User: The target is a cupin domain-containing protein from Aquimarina.
Target: MKIFFVCIVSFLSLCNIQAQGLLKDVNSIQPDEEFDNILVKKIYSDKNASTFVIWIKKGVKPHKHLEHTEQVHILEGKAEMILGDQKLLVKAGDWITIPEQTIHAVKVIEELKVISI
Starting binder, the first template: QERRERLIERFLRAMEALLRSGEEGSEELRRRLERNPEAFREFLRLYAELLLDGSYDPEVAQRKEDIMDAMSPAQRERYREIKREFLREARQ

This is the structural model for those sequences.
């Protein structure tokens, strides 16, 4: 009887060895430390892509990425954004594609929570 | 300037010591550091600069997360302490 229970537990552990299906409530993901401007937490990462949740209180200085197109979905907040030659007002619900080699910057109006890929 | 460089150097030393700690840490993390210590140090400097500037770079964020994933729970806790101390001193 005890041996039978041990075998069951081991079998269940082996059955759980697989790629994790991902359902996450992003609303439940909150900052877990104090921060002055930017906090980054990982949602998921593998060899093909990384997905982060990011909180921004003040802004992001102008910069660009040489080999990465960034996808940004705004969950909360409002900001003024420089995207290449454009000056945009962005808000909750917006999706922004930032092509590689494109200068971009953010000035926060209302504290941001975003998904970045 | 000179104070910024001292803060960065202290962060790099603390992080290198953390990544070399193997008792409950990852042997893979130590091997990666030993294979190319100058590349690791260069990355850590990049990360420290972004922290001080309040900036974000997705490639740096991914590399930092890959390193964190290889850390033990104890190493992750220590990493958060090192980061907190670094940023606290930078605000002074």
């Amino acid at each position: 009887m005890k041996i039978f229970f041990v075998c069951i537990v081991s079998f269940l552990s082996l059955c759980n060895i697989q790629a994790q299906g991902l359902l996450k409530d992003v609303n439940s993901i909150q900052p877990d430390e104090e921060f002055d401007n930017i906090l980054v937490k990982k949602i998921y990462s593998d060899k093909n892509a990384s997905t982060f949740v990011i909180w921004i209180k003040k802004g992001v200085k102008p910069h660009k990425h040489l080999e990465h197109t960034e996808q940004v979905h705004i969950l909360e907040g409002k900001a003024e954004m420089i995207l290449g030659d454009q000056k945009l007002l962005v808000k909750a619900g917006d999706w922004i594609t930032i092509p590689e080699q494109t200068i971009h910057a953010v000035k926060v109006i209302e504290e941001l929570k975003v998904i970045s890929i | 300037q000179e104070r910024r460089e001292r803060l960065i150097e202290r962060f790099l030393r603390a992080m290198e010591a953390l990544l070399r700690s193997g008792e409950e840490g990852s042997e893979e993390l130590r091997r990666r550091l030993e294979r190319n210590p100058e590349a690791f140090r260069e990355f850590l400097r990049l990360y420290a600069e972004l922290l001080l500037d309040g900036s974000y770079d997705p490639e740096v964020a991914q590399r930092k997360e890959d390193i964190m994933d290889a850390m033990s729970p104890a190493q992750r806790e220590r990493y958060r302490e090192i980061k907190r101390e670094f940023l606290r001193e930078a605000r002074q």
Every structure and every verdict on binding below is computed from predicted complexes, not measured. The first design makes two changes to the binder, Y56F and R91N. What happens?

Model: Y56 sits in the loop before helix 4 and R91 near the end of helix 5. The template has no reliable predicted placement on the target, so neither has a contact to report. Computed binding is essentially unchanged, and the template stays. The new design has no dependable placement either, so nothing shows what losing the tyrosine's hydroxyl or the arginine's charge does.

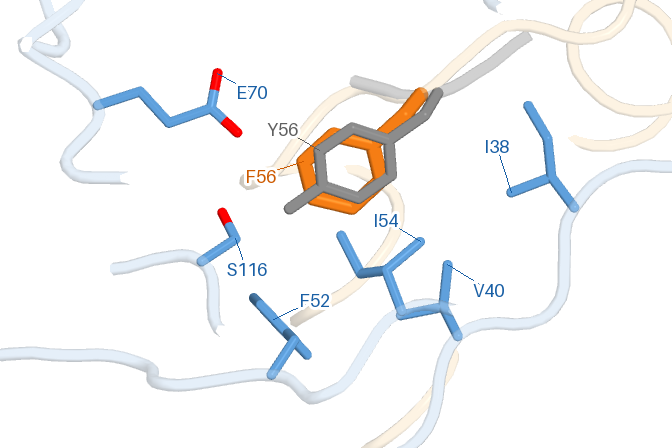
Close-up of Y56F, with the old side chain in gray, the new one in orange and the target's I38, V40, F52, I54, E70 and S116 in blue. The close-ups each come from a single predicted structure, whose polar contacts are dashed; the text counts only contacts that most of the models share.

User: The next design pairs Y56W with E65K. What did E65 do before?

Model: E65 is on helix 4, and its partners are as unknown as those of Y56. The design is predicted to bind worse than the template, which is kept. W56 is a larger aromatic and K65 reverses a charge, but without a settled placement the loss can't be assigned to either.

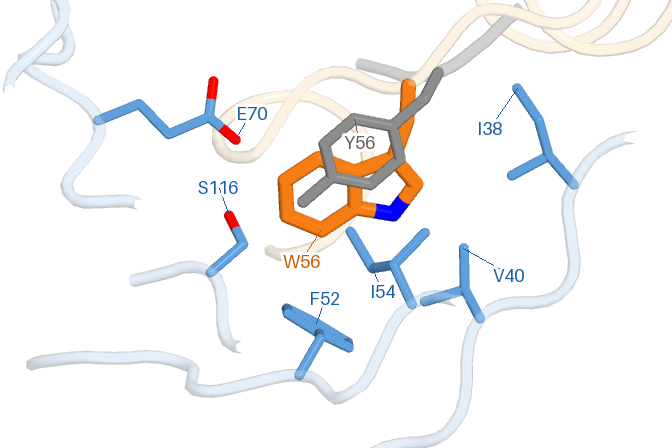
Close-up of Y56W with the target's I38, V40, F52, I54, E70 and S116.

User: What if Y56R is made alone, trading the aromatic ring for a positive charge?

Model: The old tyrosine still has no defined partner. Predicted affinity decreases, and Y56 stays in the template. This time the single change is responsible, though no contacts explain it. Arginine lacks the aromatic ring, which may matter here.

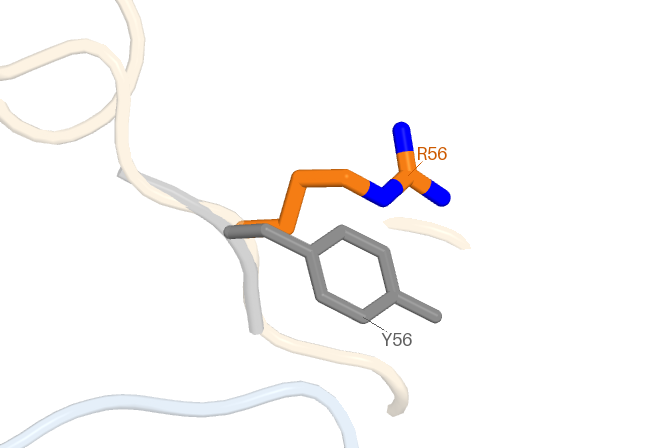
Close-up of Y56R, with the old binder laid onto the new pose; no target residue is close enough to be drawn.

User: Y56F returns, now with A61L. Where is A61?

Model: On helix 4, again with no contact known in the template. The design comes out behind in the prediction and is dropped. Y56F made little difference alongside R91N, so the bulkier L61 is a reasonable suspect, but this pair doesn't isolate it.

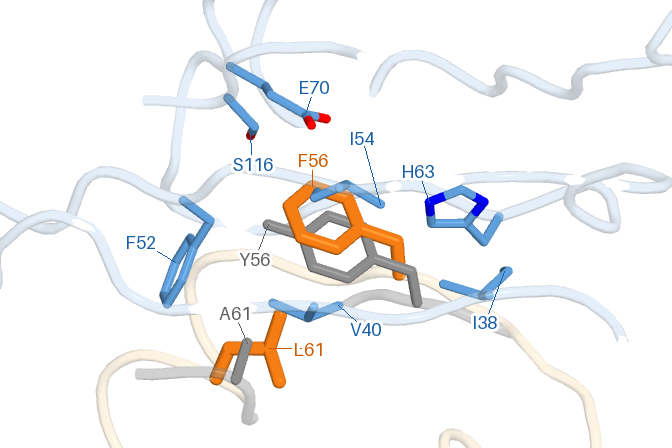
Close-up of Y56F and A61L with the target's I38, V40, F52, I54, H63, E70 and S116.

User: Two more helix 4 changes come together, Q62T and K64D. One shortens a polar side chain and the other turns a positive charge negative.

Model: Neither old residue has a defined contact. The pair is predicted to destabilize the complex, so Q62 and K64 remain. The new residues have no reliable placement either, and the two effects can't be separated.

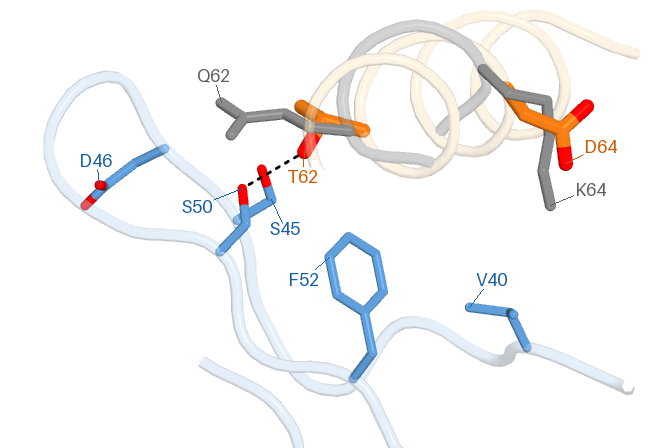
Close-up of Q62T and K64D with the target's V40, S45, D46, S50 and F52.

User: What does K64R do, keeping the positive charge at that position?

Model: K64 starts with no known partner. Computed binding goes up by a large margin, and K64R is carried forward. The complex now has a confident predicted placement, in which R64 forms a salt bridge with the target's E33 and a hydrogen bond to the backbone of its V40. Arginine can probably serve both partners at once because it pairs its charge with several hydrogen-bonding groups. An acid here would face E33 with like charge, which may be part of why the design with K64D did poorly.

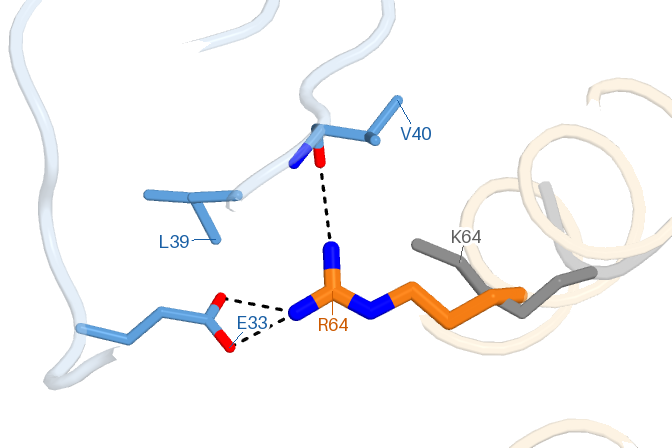
Close-up of K64R with the target's E33, L39 and V40.

User: With contacts now visible, consider P58R.

Model: P58, at the start of helix 4, rests against the target's H65. The change is predicted to weaken binding, and P58 stays in the template. Yet R58 gains plenty: hydrogen bonds to the S50 backbone, H68 and S116, and contact with F52, H68 and I117. Elsewhere, R64 loses its salt bridge with E33, Y79 its hydrogen bond to E33, and R80 its hydrogen bond to the D32 backbone. Those losses on the acidic loop may outweigh the local gains.

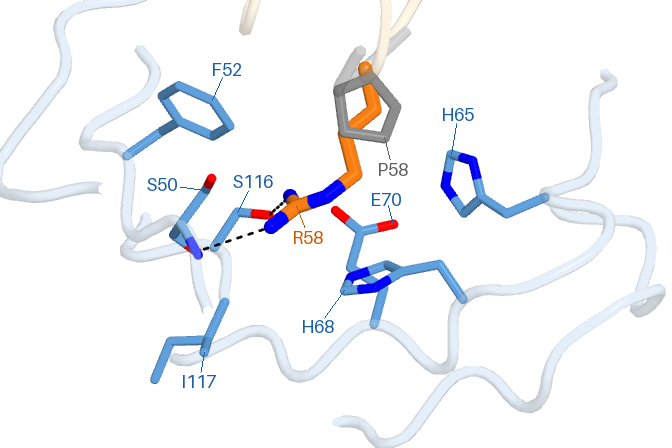
Close-up of P58R with the target's S50, F52, H65, H68, E70, S116 and I117.

User: And R80Y, on helix 5?

Model: R80 forms a salt bridge with the target's D32, hydrogen-bonds to that residue's backbone and lies against E33. Predicted affinity decreases sharply, so R80 is retained. The confident placement disappears, leaving no contacts for Y80. Tyrosine has no positive charge to offer D32, a likely contributor in this template.

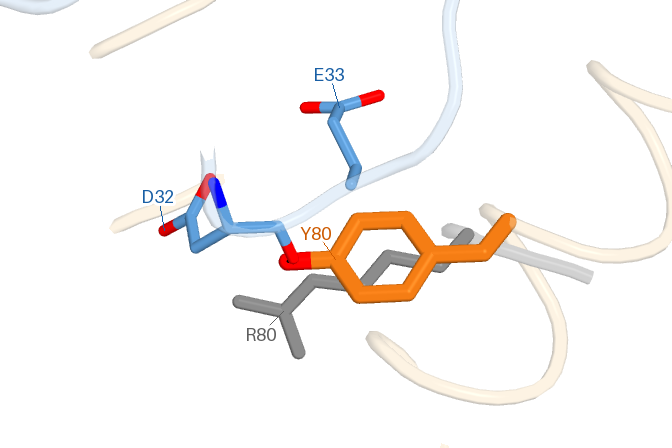
Close-up of R80Y with the target's D32 and E33.

User: The next design changes helix 5 twice, with R84P and R91E.

Model: R84 forms a salt bridge with the target's E34, and R91 with both E34 and D36. The design is predicted to bind far worse, and the template doesn't change. Its placement is no longer reliable. Proline tends to disrupt a helix, and glutamate would meet the two acids with like charge, so either change could do harm; the design doesn't say which dominates.

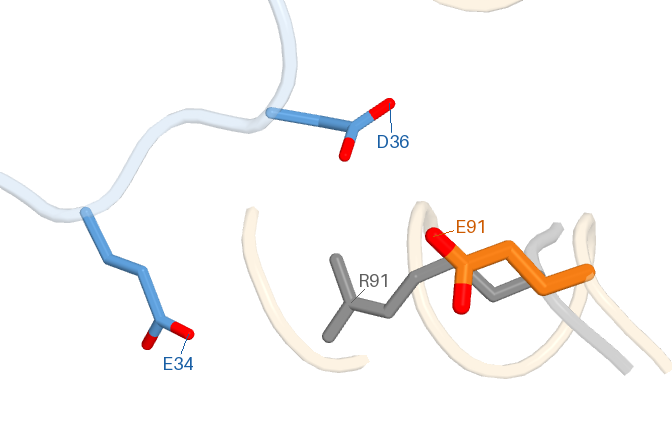
Close-up of R91E with the target's E34 and D36.

User: How about E65D, which keeps the charge but shortens the side chain by one carbon?

Model: E65 lies against the target's K41 and K42 and hydrogen-bonds to the K42 backbone. Computed binding goes down a great deal, and E65 stays. No dependable contact remains for D65. Since the charge is the same, reach is the likely problem: aspartate may be too short to hold this strand.

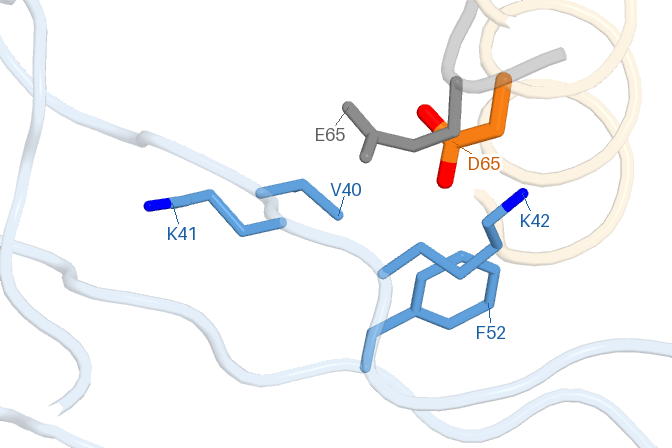
Close-up of E65D with the target's V40, K41, K42 and F52.

User: Now K83H and R84N together, both on helix 5.

Model: K83 has a salt bridge with the target's E33 and a hydrogen bond to the E34 backbone, while R84 has a salt bridge with E34. The pair comes out behind in the prediction, and the template keeps K83 and R84. H83 and N84 still touch E33 and E34, but through hydrogen bonds and close contact instead of salt bridges. R88 gains a salt bridge with E34, and Y79 loses its hydrogen bond to E33. Weaker positive charge opposite two acids is the probable cost.

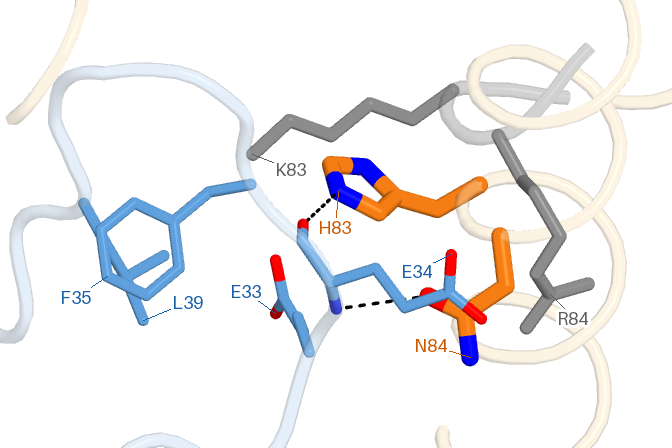
Close-up of K83H and R84N with the target's E33, E34, F35 and L39.

User: E65D comes back with A61V. What was A61 touching?

Model: A61 sits against the target's V40 and F52, and E65 holds K41 and K42 as before. The design is predicted to destabilize the complex strongly, and neither change is kept. The placement is lost again. E65D alone gave a similarly large drop, so it could account for this one, and the effect of V61 remains unknown.

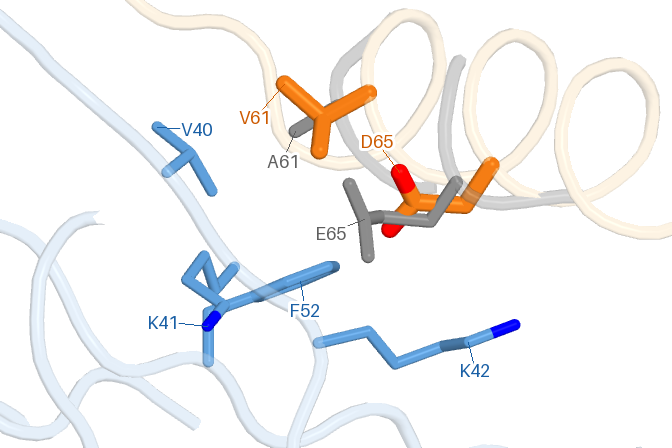
Close-up of E65D and A61V with the target's V40, K41, K42 and F52.

User: The next pair is K83V with L87N, one losing a charge and the other turning a greasy side chain polar.

Model: K83 bonds with the target's E33 and E34, and L87 makes only light contact with E34, F35 and D36. Predicted affinity falls steeply, so the template stands. Neither new residue has a reliable contact. Valine can't pair with E33, which probably hurts, but the share due to N87 is unclear.

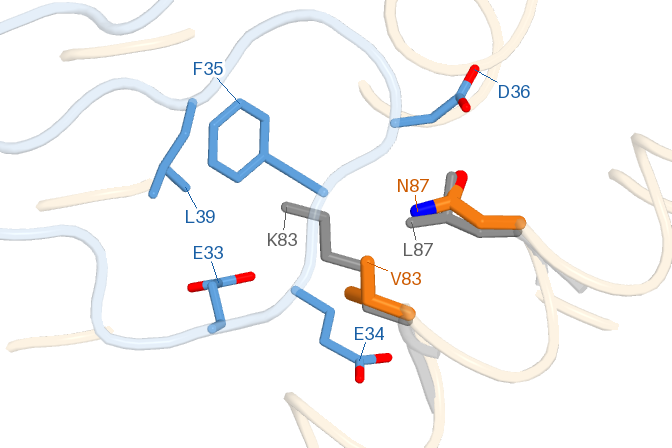
Close-up of K83V and L87N with the target's E33, E34, F35, D36 and L39.

User: A61L also gets a second showing, this time with D69M.

Model: A61 touches the target's V40 and F52, and D69, further along helix 4, forms a salt bridge with K42. The design is predicted to bind worse and isn't carried forward. L61 keeps V40 but loses F52, while M69 has no lasting contact with the target. An uncharged methionine can't replace the salt bridge, though L61 may share the blame.

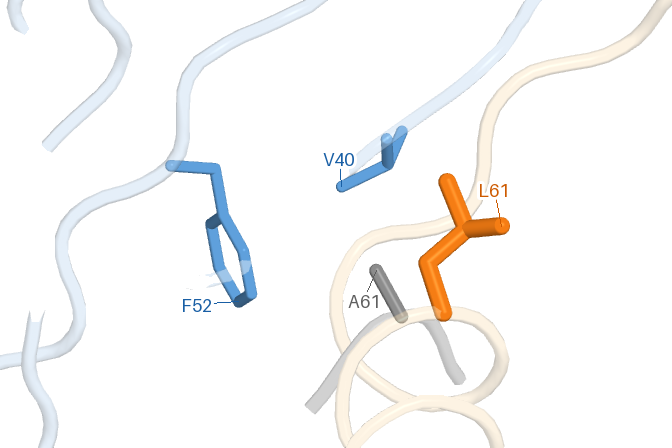
Close-up of A61L with the target's V40 and F52.

User: L87M swaps one hydrophobic side chain for another. Does it matter?

Model: L87 lightly touches the target's E34, F35 and D36. Computed binding goes down, and leucine stays. M87 keeps only a slight contact with D36, and R91 loses its salt bridge with E34. The thinner contact at this edge is a plausible reason.

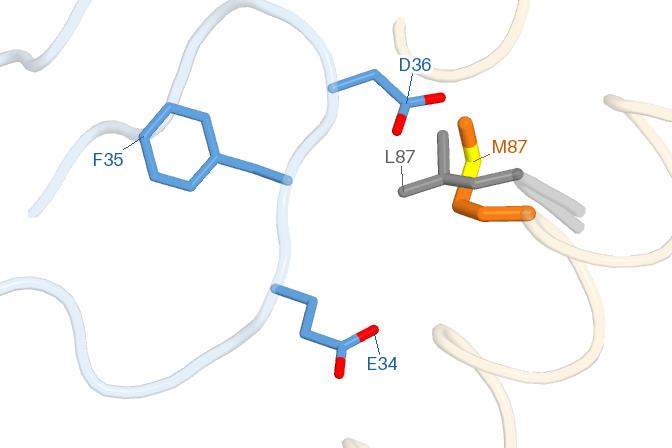
Close-up of L87M with the target's E34, F35 and D36.

User: P58R and R80Y have each been tried alone. What does the template do with both?

Model: The old P58 rests against the target's H65, and the old R80 bonds with D32 and lies against E33. Together they come out ahead in the prediction, and both are carried forward, although each alone lowered computed binding. R58 now hydrogen-bonds to the S50 backbone and S116, forms a salt bridge with E70 and touches F52 and H68. Y80 lies against E33, and R91 loses its salt bridge with E34. The contacts don't fully explain why the pair succeeds, but the E70 salt bridge is absent when P58R is made alone.

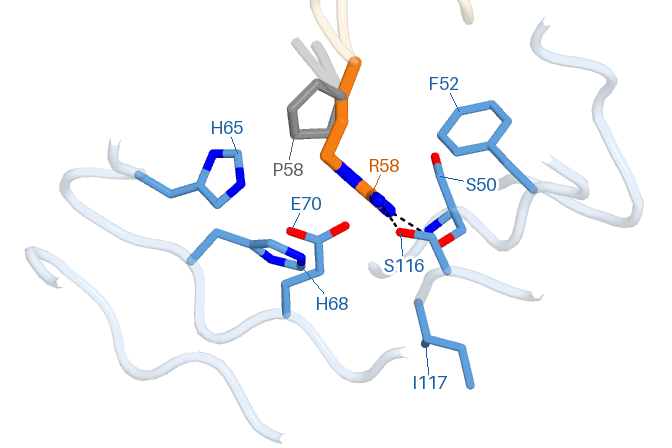
Close-up of P58R with the target's S50, F52, H65, H68, E70, S116 and I117.

User: From that template, the next design makes R58L and E65Q.

Model: R58 has the contacts just described, and E65 still holds the target's K41 and K42. Computed binding barely moves, so the template keeps R58 and E65. L58 touches only F52. Q65 keeps its hydrogen bond to the K42 backbone and its contact with that residue, but not with K41. Elsewhere, Y56 reaches V60, R91 regains its salt bridge with E34 and R84 loses its own. Gains and losses may cancel; glutamine, about as long as glutamate, can still reach K42.

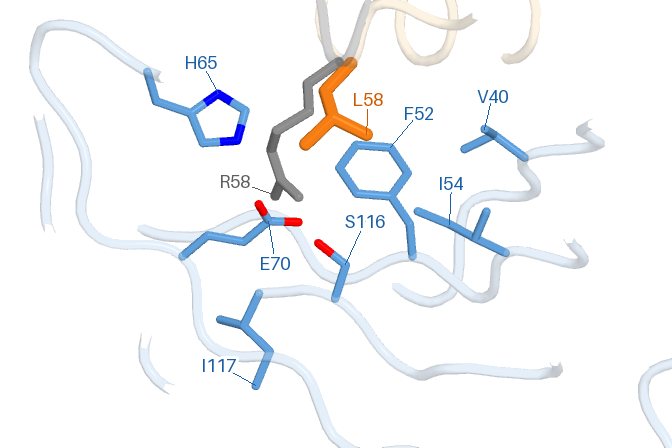
Close-up of R58L with the target's V40, F52, I54, H65, E70, S116 and I117.

User: A17E is on helix 1. Is that near the target?

Model: No, A17 makes no lasting contact with it. Even so, the design is predicted to bind worse, and alanine stays. E17 doesn't settle against the target either, so the contacts offer no explanation.

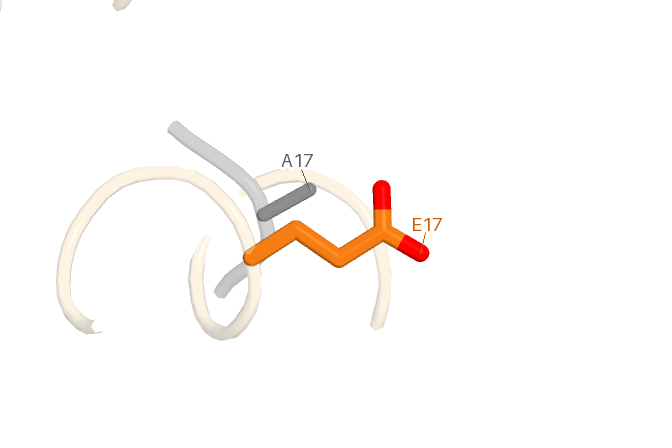
Close-up of A17E; no target residue is close enough to be drawn.

User: The last design combines R31A on helix 2 with Q62R on helix 4.

Model: R31 has no lasting contact with the target, while Q62 hydrogen-bonds to S45 and S50. The pair is predicted to stabilize the complex further, and both changes join the template. A31 still touches nothing on the target, and R62 lies against S45 and F52. The longer arginine may gain by covering F52, but the design doesn't separate it from R31A.

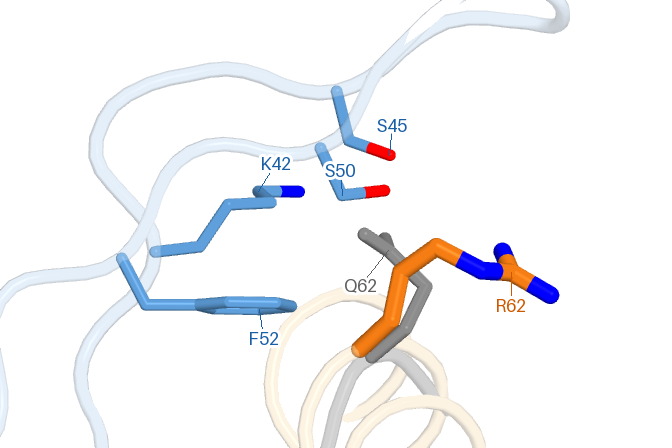
Close-up of Q62R with the target's K42, S45, S50 and F52.

User: So which design finishes best?

Model: The last one, which carries K64R, P58R, R80Y, R31A and Q62R. Its computed binding is far better than the starting design's.
Final binder: QERRERLIERFLRAMEALLRSGEEGSEELRARLERNPEAFREFLRLYAELLLDGSYDREVARRREDIMDAMSPAQRERYYEIKREFLREARQ

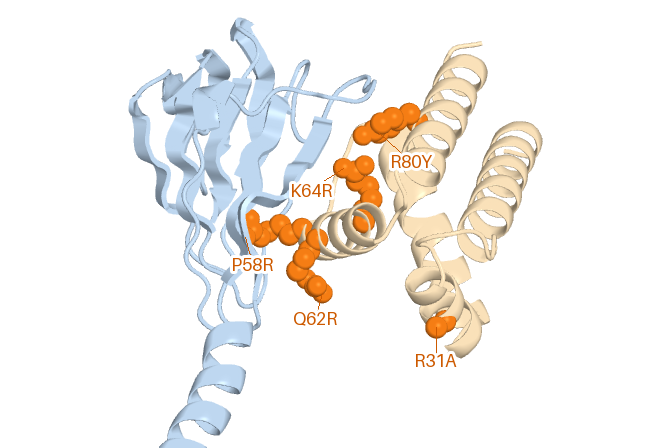
The whole final complex, with the target in pale blue, the binder in pale orange and the side chains that differ from the start as orange spheres.

User: What does this target want from a binder?

Model: The predictions favor two helices with different jobs. Helix 5 faces the target's acidic loop, D32 to D36, and calls for positive charge: K83 pairs with E33, R84 with E34, and R91 with E34 and D36. Designs that weakened or removed charge at 83, or put proline at 84 with glutamate at 91, were predicted to bind worse, though always as pairs. R91N, tried with Y56F before any placement was reliable, made little difference. Leucine is favored over methionine at 87.

Helix 4 lies along the strands. Arginine at 64 has the clearest support, reaching E33 and the V40 backbone. Position 65 wants a side chain long enough to reach K42: aspartate fails, while glutamine, tested only with R58L, seems tolerable. D66 and D69 add negative charge opposite K42. A61 sits against V40, and small looks safest there, since both designs with leucine fell behind, though each carried another change.

Some lessons depend on context. Tyrosine at 80 is favored only together with arginine at 58, and leucine at 58 did about as well when paired with E65Q. Arginine at 62 looks useful, but it arrived with R31A. At 56, an aromatic residue beside I38, V40 and I54 seems suitable; arginine is disfavored, and tryptophan did poorly in its one pairing.

What the predictions advise against is acid facing the 32 to 36 loop, a shortened side chain at 65, and the assumption that surfaces away from the target are free to change: A17E touched nothing and still lowered computed binding.